Helix substitutions in a minibinder for a putative regulator protein

The most distinctive residue of this site is an aspartate on a target helix, a negative charge close to a leucine-rich patch. The target is a putative regulator protein, and the sequence shown may be only one of its domains. Every structure and every verdict on binding below was computed; nothing was measured.

Target sequence: MYQSELLDAYKKAKNYVQDKQIAHDLNVNASRISEMRKGRRYISDSEAVFLAENSGIDPEIALLGCHADRNENPHIKGMWENIAKKV
Starting binder: DSERILEDLRSKRRILRIIYRLLRKGIISAKDAIEYLRSVIEKLKDMPRDFNREARRYMRAIKFIIRRILRRVAKENPGEAREVFELLDELD

Here is the predicted structure of the unmutated complex.
């Protein structure tokens, strides 16, 4: 899932060791981060922009990637993932 | 749940604006845009009808952007664009 990759990029950019450090920065419970990684809860647009801006990622790329995670159609999901790589 | 509906509509509007810009730049094809628009319209049909005033404003903006995209792609894909216009009109 793109969401997990975005969280990993943020974690690396901050030199964090634990996901609870991400949860603190987003003002959410640590369990919320676990749910995001498993696809049980989606990252909001504002959260995606925050993570991207602090990870050196174009916020529009992060928004497209997180949008791809919400799409049930594998063909459409793959299409948006390819577009996110180009831009 | 009114706030969830509003946030979903704001997100759809934002993504459609990005898609329109990428279509104009030639980064995405008319065929890809049409396929995505079918998916969006189907999801909008499944949404609850309990719209407040602000949600209706966002819905109008979303429909406007979809029509702009469709008018642009109709030059290359007139039959498919017409089909999607009809789907959008059913939402009204």
């Amino acid at each position: 899932m793109y969401q997990s990759e975005l969280l990993d990029a943020y974690k690396k950019a901050k030199n964090y060791v634990q996901d609870k450090q991400i949860a603190h920065d987003l003002n959410v419970n640590a369990s919320r981060i676990s749910e995001m990684r498993k696809g049980r809860r989606y990252i909001s647009d504002s959260e995606a922009v925050f993570l991207a801006e602090n990870s050196g990622i174009d916020p529009e790329i992060a928004l497209l990637g997180c949008h791809a995670d919400r799409n049930e159609n594998p063909h459409i999901k793959g299409m948006w993932e390819n577009i996110a790589k180009k831009v | 749940d009114s706030e969830r509906i509003l946030e979903d509509l704001r997100s759809k509007r934002r993504i459609l604006r990005i898609i329109y810009r990428l279509l104009r730049k030639g980064i995405i094809s008319a065929k890809d845009a049409i396929e995505y628009l079918r998916s969006v319209i189907e999801k909008l049909k499944d949404m609850p009808r309990d719209f407040n005033r602000e949600a209706r404003r966002y819905m109008r903006a979303i429909k406007f952007i979809i029509r702009r995209i469709l008018r642009r792609v109709a030059k290359e894909n007139p039959g498919e664009a017409r089909e999607v216009f009809e789907l959008l009109d059913e939402l009204d």

That aspartate is D45. The target's greasy surface comes from L63, L64, I76, M79 and I83, with E60, H67 and H75 adding polar character. In the starting model, binder helix 1 met D45 through S11 and R14, E60 through R21, and the leucines through I15 and I18. Helix 2 brought Y36 to H67, I76 and M79. Each variant was compared with the working design, the best found so far.

Variant 1. The substitutions were R14Y/Y36I. On helix 1, R14 formed a salt bridge with target D45 and packed on L63; on helix 2, Y36 hydrogen-bonded to H67 and packed on H67, I76 and M79. The result was a large predicted loss, and the working design stayed. The model no longer placed the binder reliably. Losing the positive charge facing D45 probably contributed, though the pair cannot be separated.

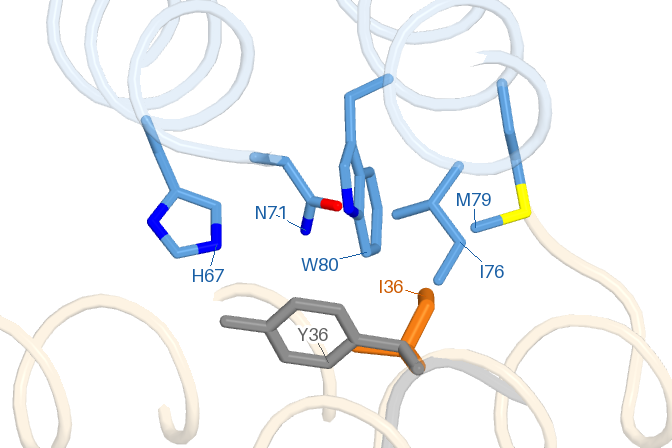
Y36I laid onto the earlier design's pose, with the old side chain gray, the new one orange and target residues H67, I76 and M79 among those in blue. Throughout, dashed lines are the polar contacts of just the one model drawn; a bond that most other predictions lack is treated as absent in the text.

Variant 2. S11N/I19S changed two helix 1 positions. S11 hydrogen-bonded to target D45 and R70, while I19 had no steady contact. A large predicted loss followed, so neither change was kept. No dependable placement emerged; asparagine's greater size may have suited the spot beside D45 poorly.

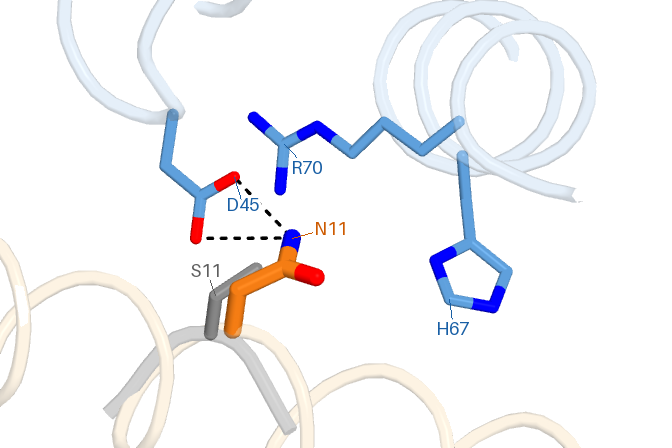
S11N, drawn with target residues D45, H67 and R70.

Variant 3. I15E/I19V altered helix 1 again. I15 packed on target L63, L64 and H67; I19 still lacked a steady contact. The outcome was a predicted loss, and the working design was unchanged. The binder's position became uncertain, plausibly because glutamate set a negative charge against two leucines.

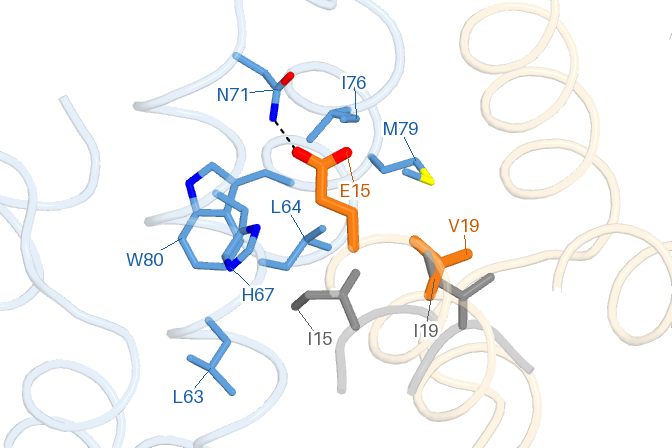
I15E and I19V, drawn with target residues including L63, L64 and H67.

Variant 4. R14Q/L22V returned to the residue that bridged D45 and packed on L63, and also shortened L22, which only grazed target L64 and I83. This brought a large predicted loss; the working design held. The modelled interface was no longer trustworthy. Glutamine is polar but uncharged, so the lost attraction to D45 is a likely factor.

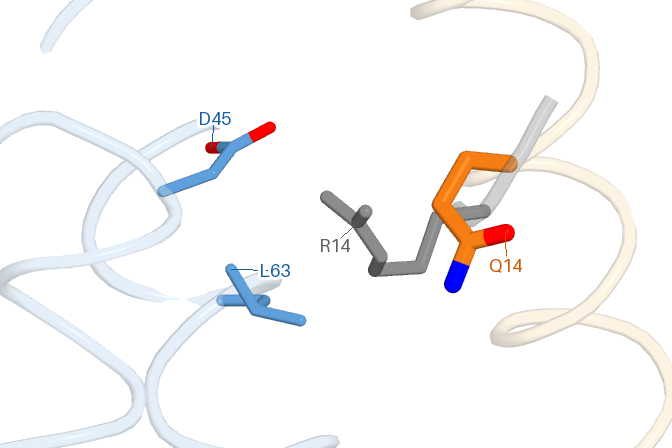
R14Q, drawn with target residues D45 and L63.

Variant 5. I18Y/I27D paired a helix 1 residue that packed on target E60, L63 and L64 with a loop residue lightly touching K86. Again there was a large predicted loss, and both substitutions were dropped. The model could not settle the complex. Tyrosine's extra bulk at position 18 may have been hard to fit against the leucines.

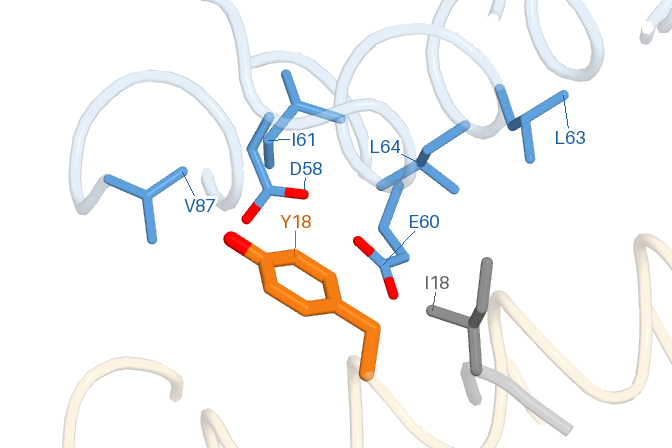
I18Y, drawn with target residues including E60, L63 and L64.

Variant 6. In K12W/R21K, K12 had no steady contact, whereas R21 held a salt bridge with target E60. The variant showed a predicted gain and became the working design. W12 lightly met H67, and K21 kept the salt bridge, as its retained positive charge would allow. These contacts only partly explain the gain, and the two changes were not tested apart.

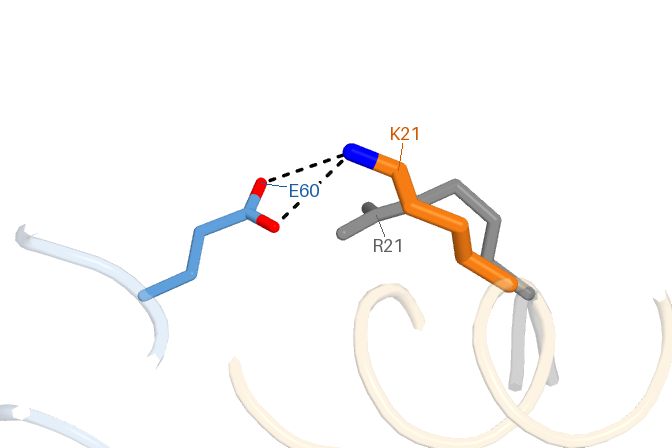
R21K, drawn with target residue E60.

Variant 7. I15L/S39M changed I15, packed on target L63, L64 and H67, and helix 2's S39, which skimmed N71 and I76. It gave a large predicted loss; the K12W/R21K design remained. The binder adopted a different pose, with L15 on M79, W80 and I83 and M39 on M79. Greasy contacts were still made, but not the original ones; why the pose moved is unclear.

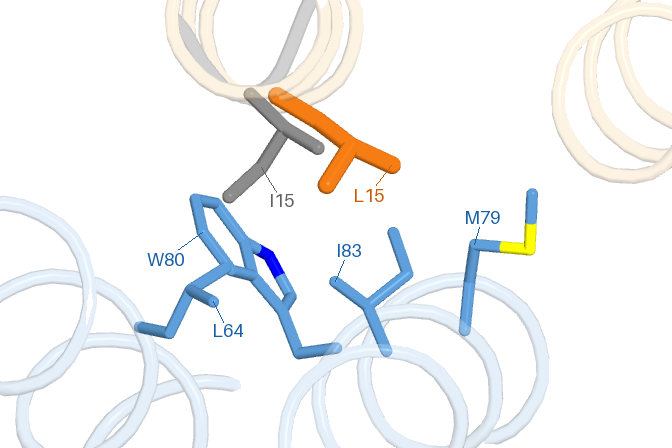
I15L, with the old binder laid onto the new pose and target residues L64, M79, W80 and I83 drawn.

Variant 8. Y36R/S39T affected two helix 2 residues. In this working design Y36 only brushed target I76, and S39 lightly met N71 and I76. The verdict was a large predicted loss, with nothing carried forward. Placement was again unreliable. Arginine's charge is probably a poor match for a surface containing I76 and M79.

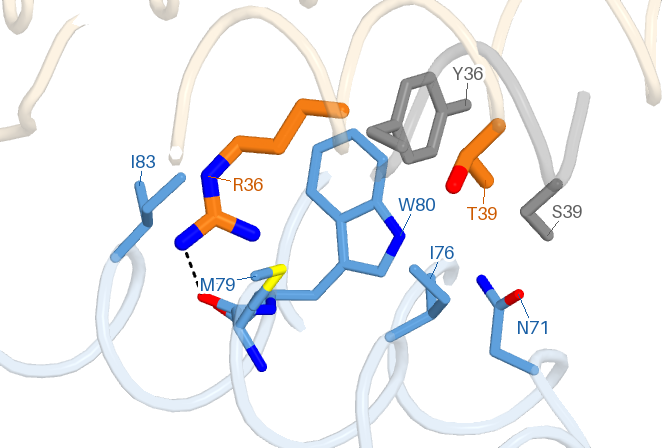
Y36R and S39T, drawn with target residues including N71, I76 and M79.

Variant 9. S11M/I19N replaced S11, now hydrogen-bonded to target D45 alone, and I19, which lightly touched L64. The outcome was a large predicted loss, leaving the working design in place. No credible interface was modelled. Methionine's side chain is large and apolar, a likely mismatch beside charged D45.

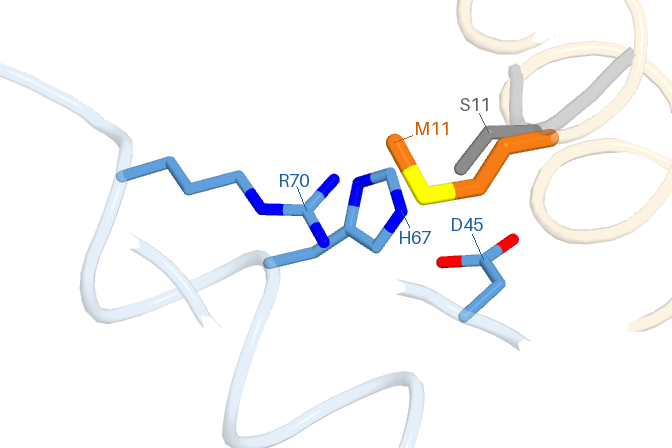
S11M laid onto the earlier design's pose, with target residues D45, H67 and R70 drawn.

Variant 10. L22T/D32V combined a helix 1 residue packed on target I83 with a helix 2 residue packed on M79. There was a large predicted loss, and neither was adopted. T22 merely skimmed L64, V32 still packed on M79, and R14 no longer packed on D45. Threonine, smaller and more polar than leucine, probably covered the greasy surface less well.

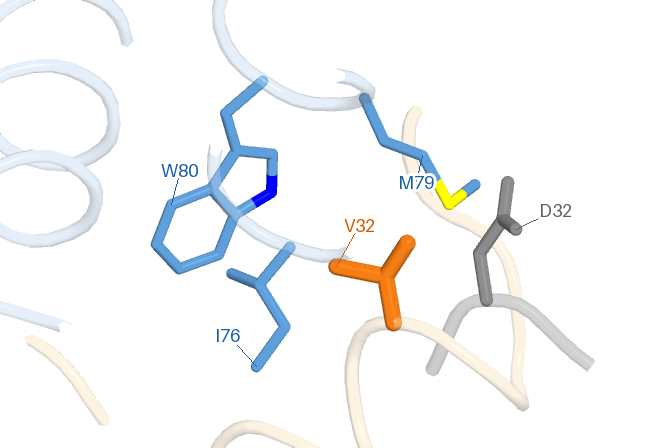
D32V, drawn with target residues I76, M79 and W80.

Variant 11. I19Y/L22Y placed two tyrosines on helix 1. I19 had grazed target L64, and L22 had packed on I83. This was a predicted gain, and both tyrosines entered the working design. Y19 packed on L64, M79 and I83; Y22 packed on L64 and I83 and hydrogen-bonded to E60. E35 also packed on H75. Larger aromatic side chains that can also hydrogen-bond plausibly suit this mixed surface.

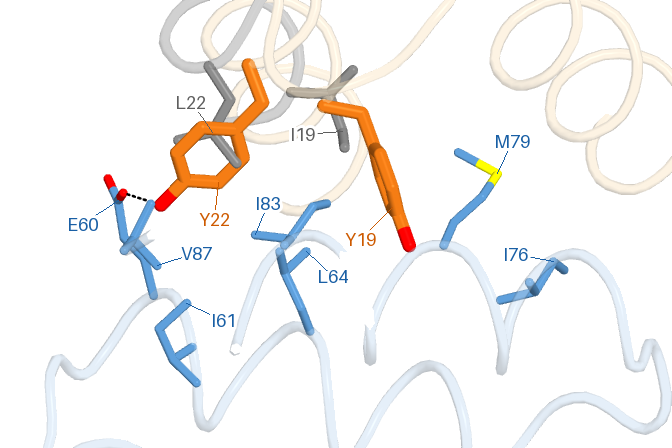
L22Y and I19Y, drawn with target residues including E60, L64, M79 and I83.

Variant 12. I15V/S39N trimmed I15, which packed on target L63, L64 and H67, and changed S39, which lightly touched N73 and I76. The pair gave a predicted gain and was carried forward. V15 kept L64 and H67 but not L63. N39 hydrogen-bonded to N73 and packed on N73, H75 and I76, while K21 now packed on E60. Some contacts were lost: Y19 with L64, I27 with I83, and Y22's hydrogen bond to E60. Asparagine's polar side chain offers a plausible match for N73.

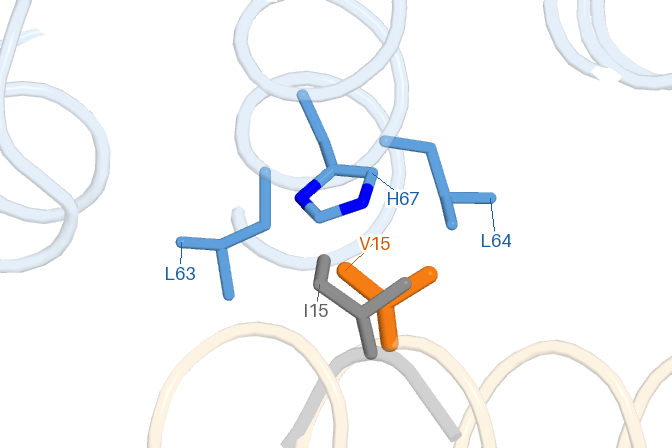
I15V, drawn with target residues L63, L64 and H67.

Variant 13. Y20F/E35I paired Y20, without a steady contact, with E35, which lightly met target H75. There was no clear predicted change, and the working design stayed. F20 remained without contact and I35 packed on H75. N39 traded its hydrogen bond to N73 for one to N71, and K21 stopped packing on E60, while Y19 regained L64 and I27 regained I83. These gains and losses may roughly offset each other.

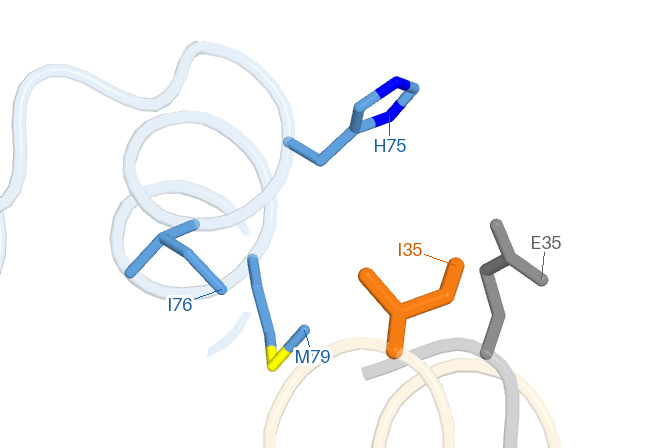
E35I, drawn with target residues H75, I76 and M79.

Variant 14. M59R/N77D lay on helix 3 and in a loop, and neither original residue had a steady target contact. The result was a predicted loss, so neither was kept. The new residues made no steady contact either. Elsewhere, N39 lost its hydrogen bond to N73, Y22 its packing on V87 and K21 its packing on E60, although Y19, Y22 and I27 made other contacts. The contacts do not explain why these distant substitutions mattered.

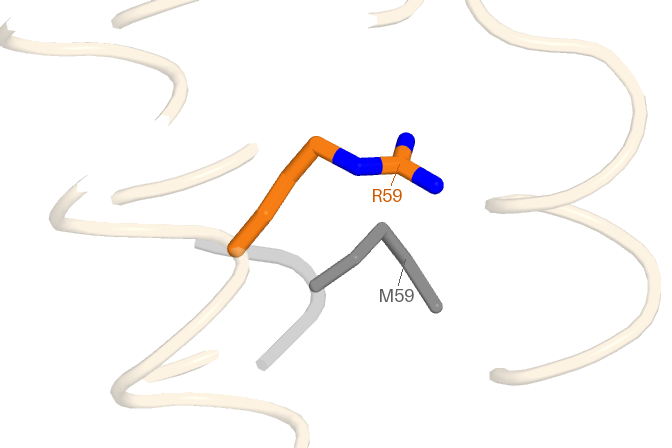
M59R, with no target residue close enough to be drawn.

Variant 15. I28V/A33I altered I28, a loop residue packed on target I83, and A33, a helix 2 residue without steady contact. No clear predicted change resulted, and the working design was retained. V28 still packed on I83, and I33 gained nothing steady. The backbone of D32 formed a hydrogen bond to H75, but N39 lost its packing on N73. Valine is apolar like isoleucine, which fits the preserved I83 contact.

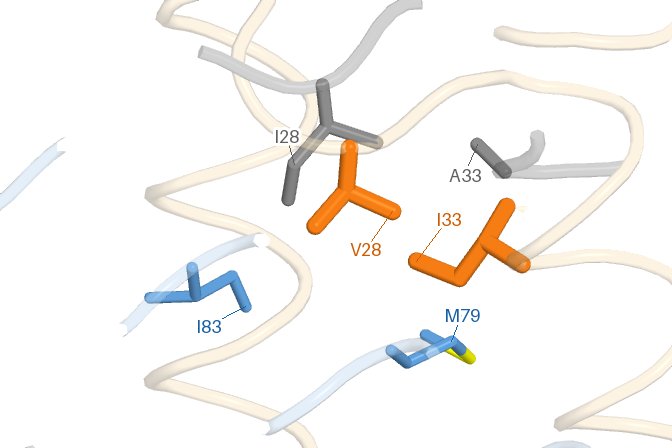
I28V and A33I, drawn with target residues M79 and I83.

Variant 16. V15Y/D32V put a ring where V15 packed on target L64 and H67, and removed the charge of D32, by then without a steady contact. This was a large predicted loss; V15 and D32 remained. The model gave no dependable complex. Tyrosine is much bulkier than valine, so crowding at position 15 is a reasonable suspicion.

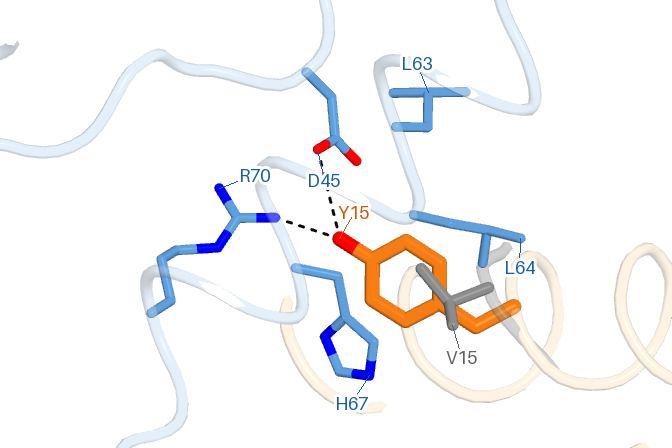
V15Y, drawn with target residues including L63, L64 and H67.

Variant 17. W12V/R14N affected W12, which packed on target H67 and I76, and R14, which bridged D45 and packed on D45 and L63. The outcome was a predicted loss, and the working design was not replaced. Neither V12 nor N14 kept a steady contact, and S11's hydrogen bond to R70 also disappeared. Losing both the broad aromatic ring and the positive charge probably weakened the interface.

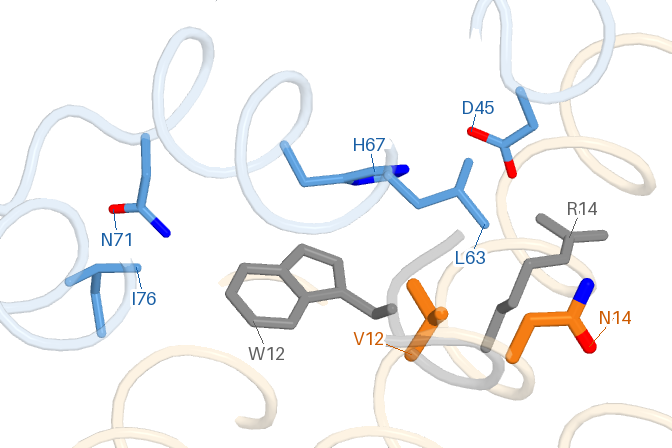
W12V and R14N, drawn with target residues including D45, L63, H67 and I76.

The best design overall was therefore the one from variant 12, carrying K12W, I15V, I19Y, R21K, L22Y and S39N. It showed a large predicted gain over the start, with a confidently modelled interface.

Final binder: DSERILEDLRSWRRVLRIYYKYLRKGIISAKDAIEYLRNVIEKLKDMPRDFNREARRYMRAIKFIIRRILRRVAKENPGEAREVFELLDELD

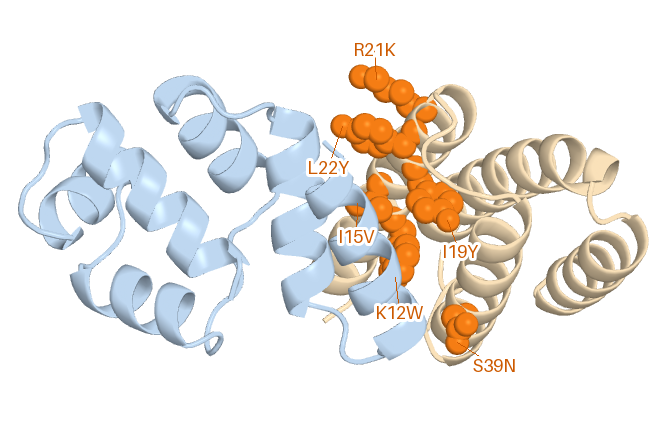
The whole final complex, with the target pale blue, the binder pale orange and side chains that differ from the start shown as orange spheres.

For this target, the predictions favor a helix 1 that matches charge at its polar contacts and covers the greasy patch between them. Position 14 calls for a positive side chain facing D45: tyrosine, glutamine and asparagine all accompanied losses. Position 21 carries a positive charge to E60, and lysine kept that bridge. Small, polar serine is favored at 11. Position 15 suits a compact apolar residue such as valine; glutamate and tyrosine look best avoided, and leucine came with a shifted pose. Isoleucine is favored at 18, tryptophan at 12 beside H67 and I76, and tyrosine at 19 and 22 near L64 and I83. On helix 2, tyrosine is favored at 36 and asparagine at 39, near N73. Valine at 32 appeared only in losing pairs. Because every variant changed two residues, these preferences remain tentative, and the loss from substitutions far from the site is a reminder that contacts do not tell the whole story.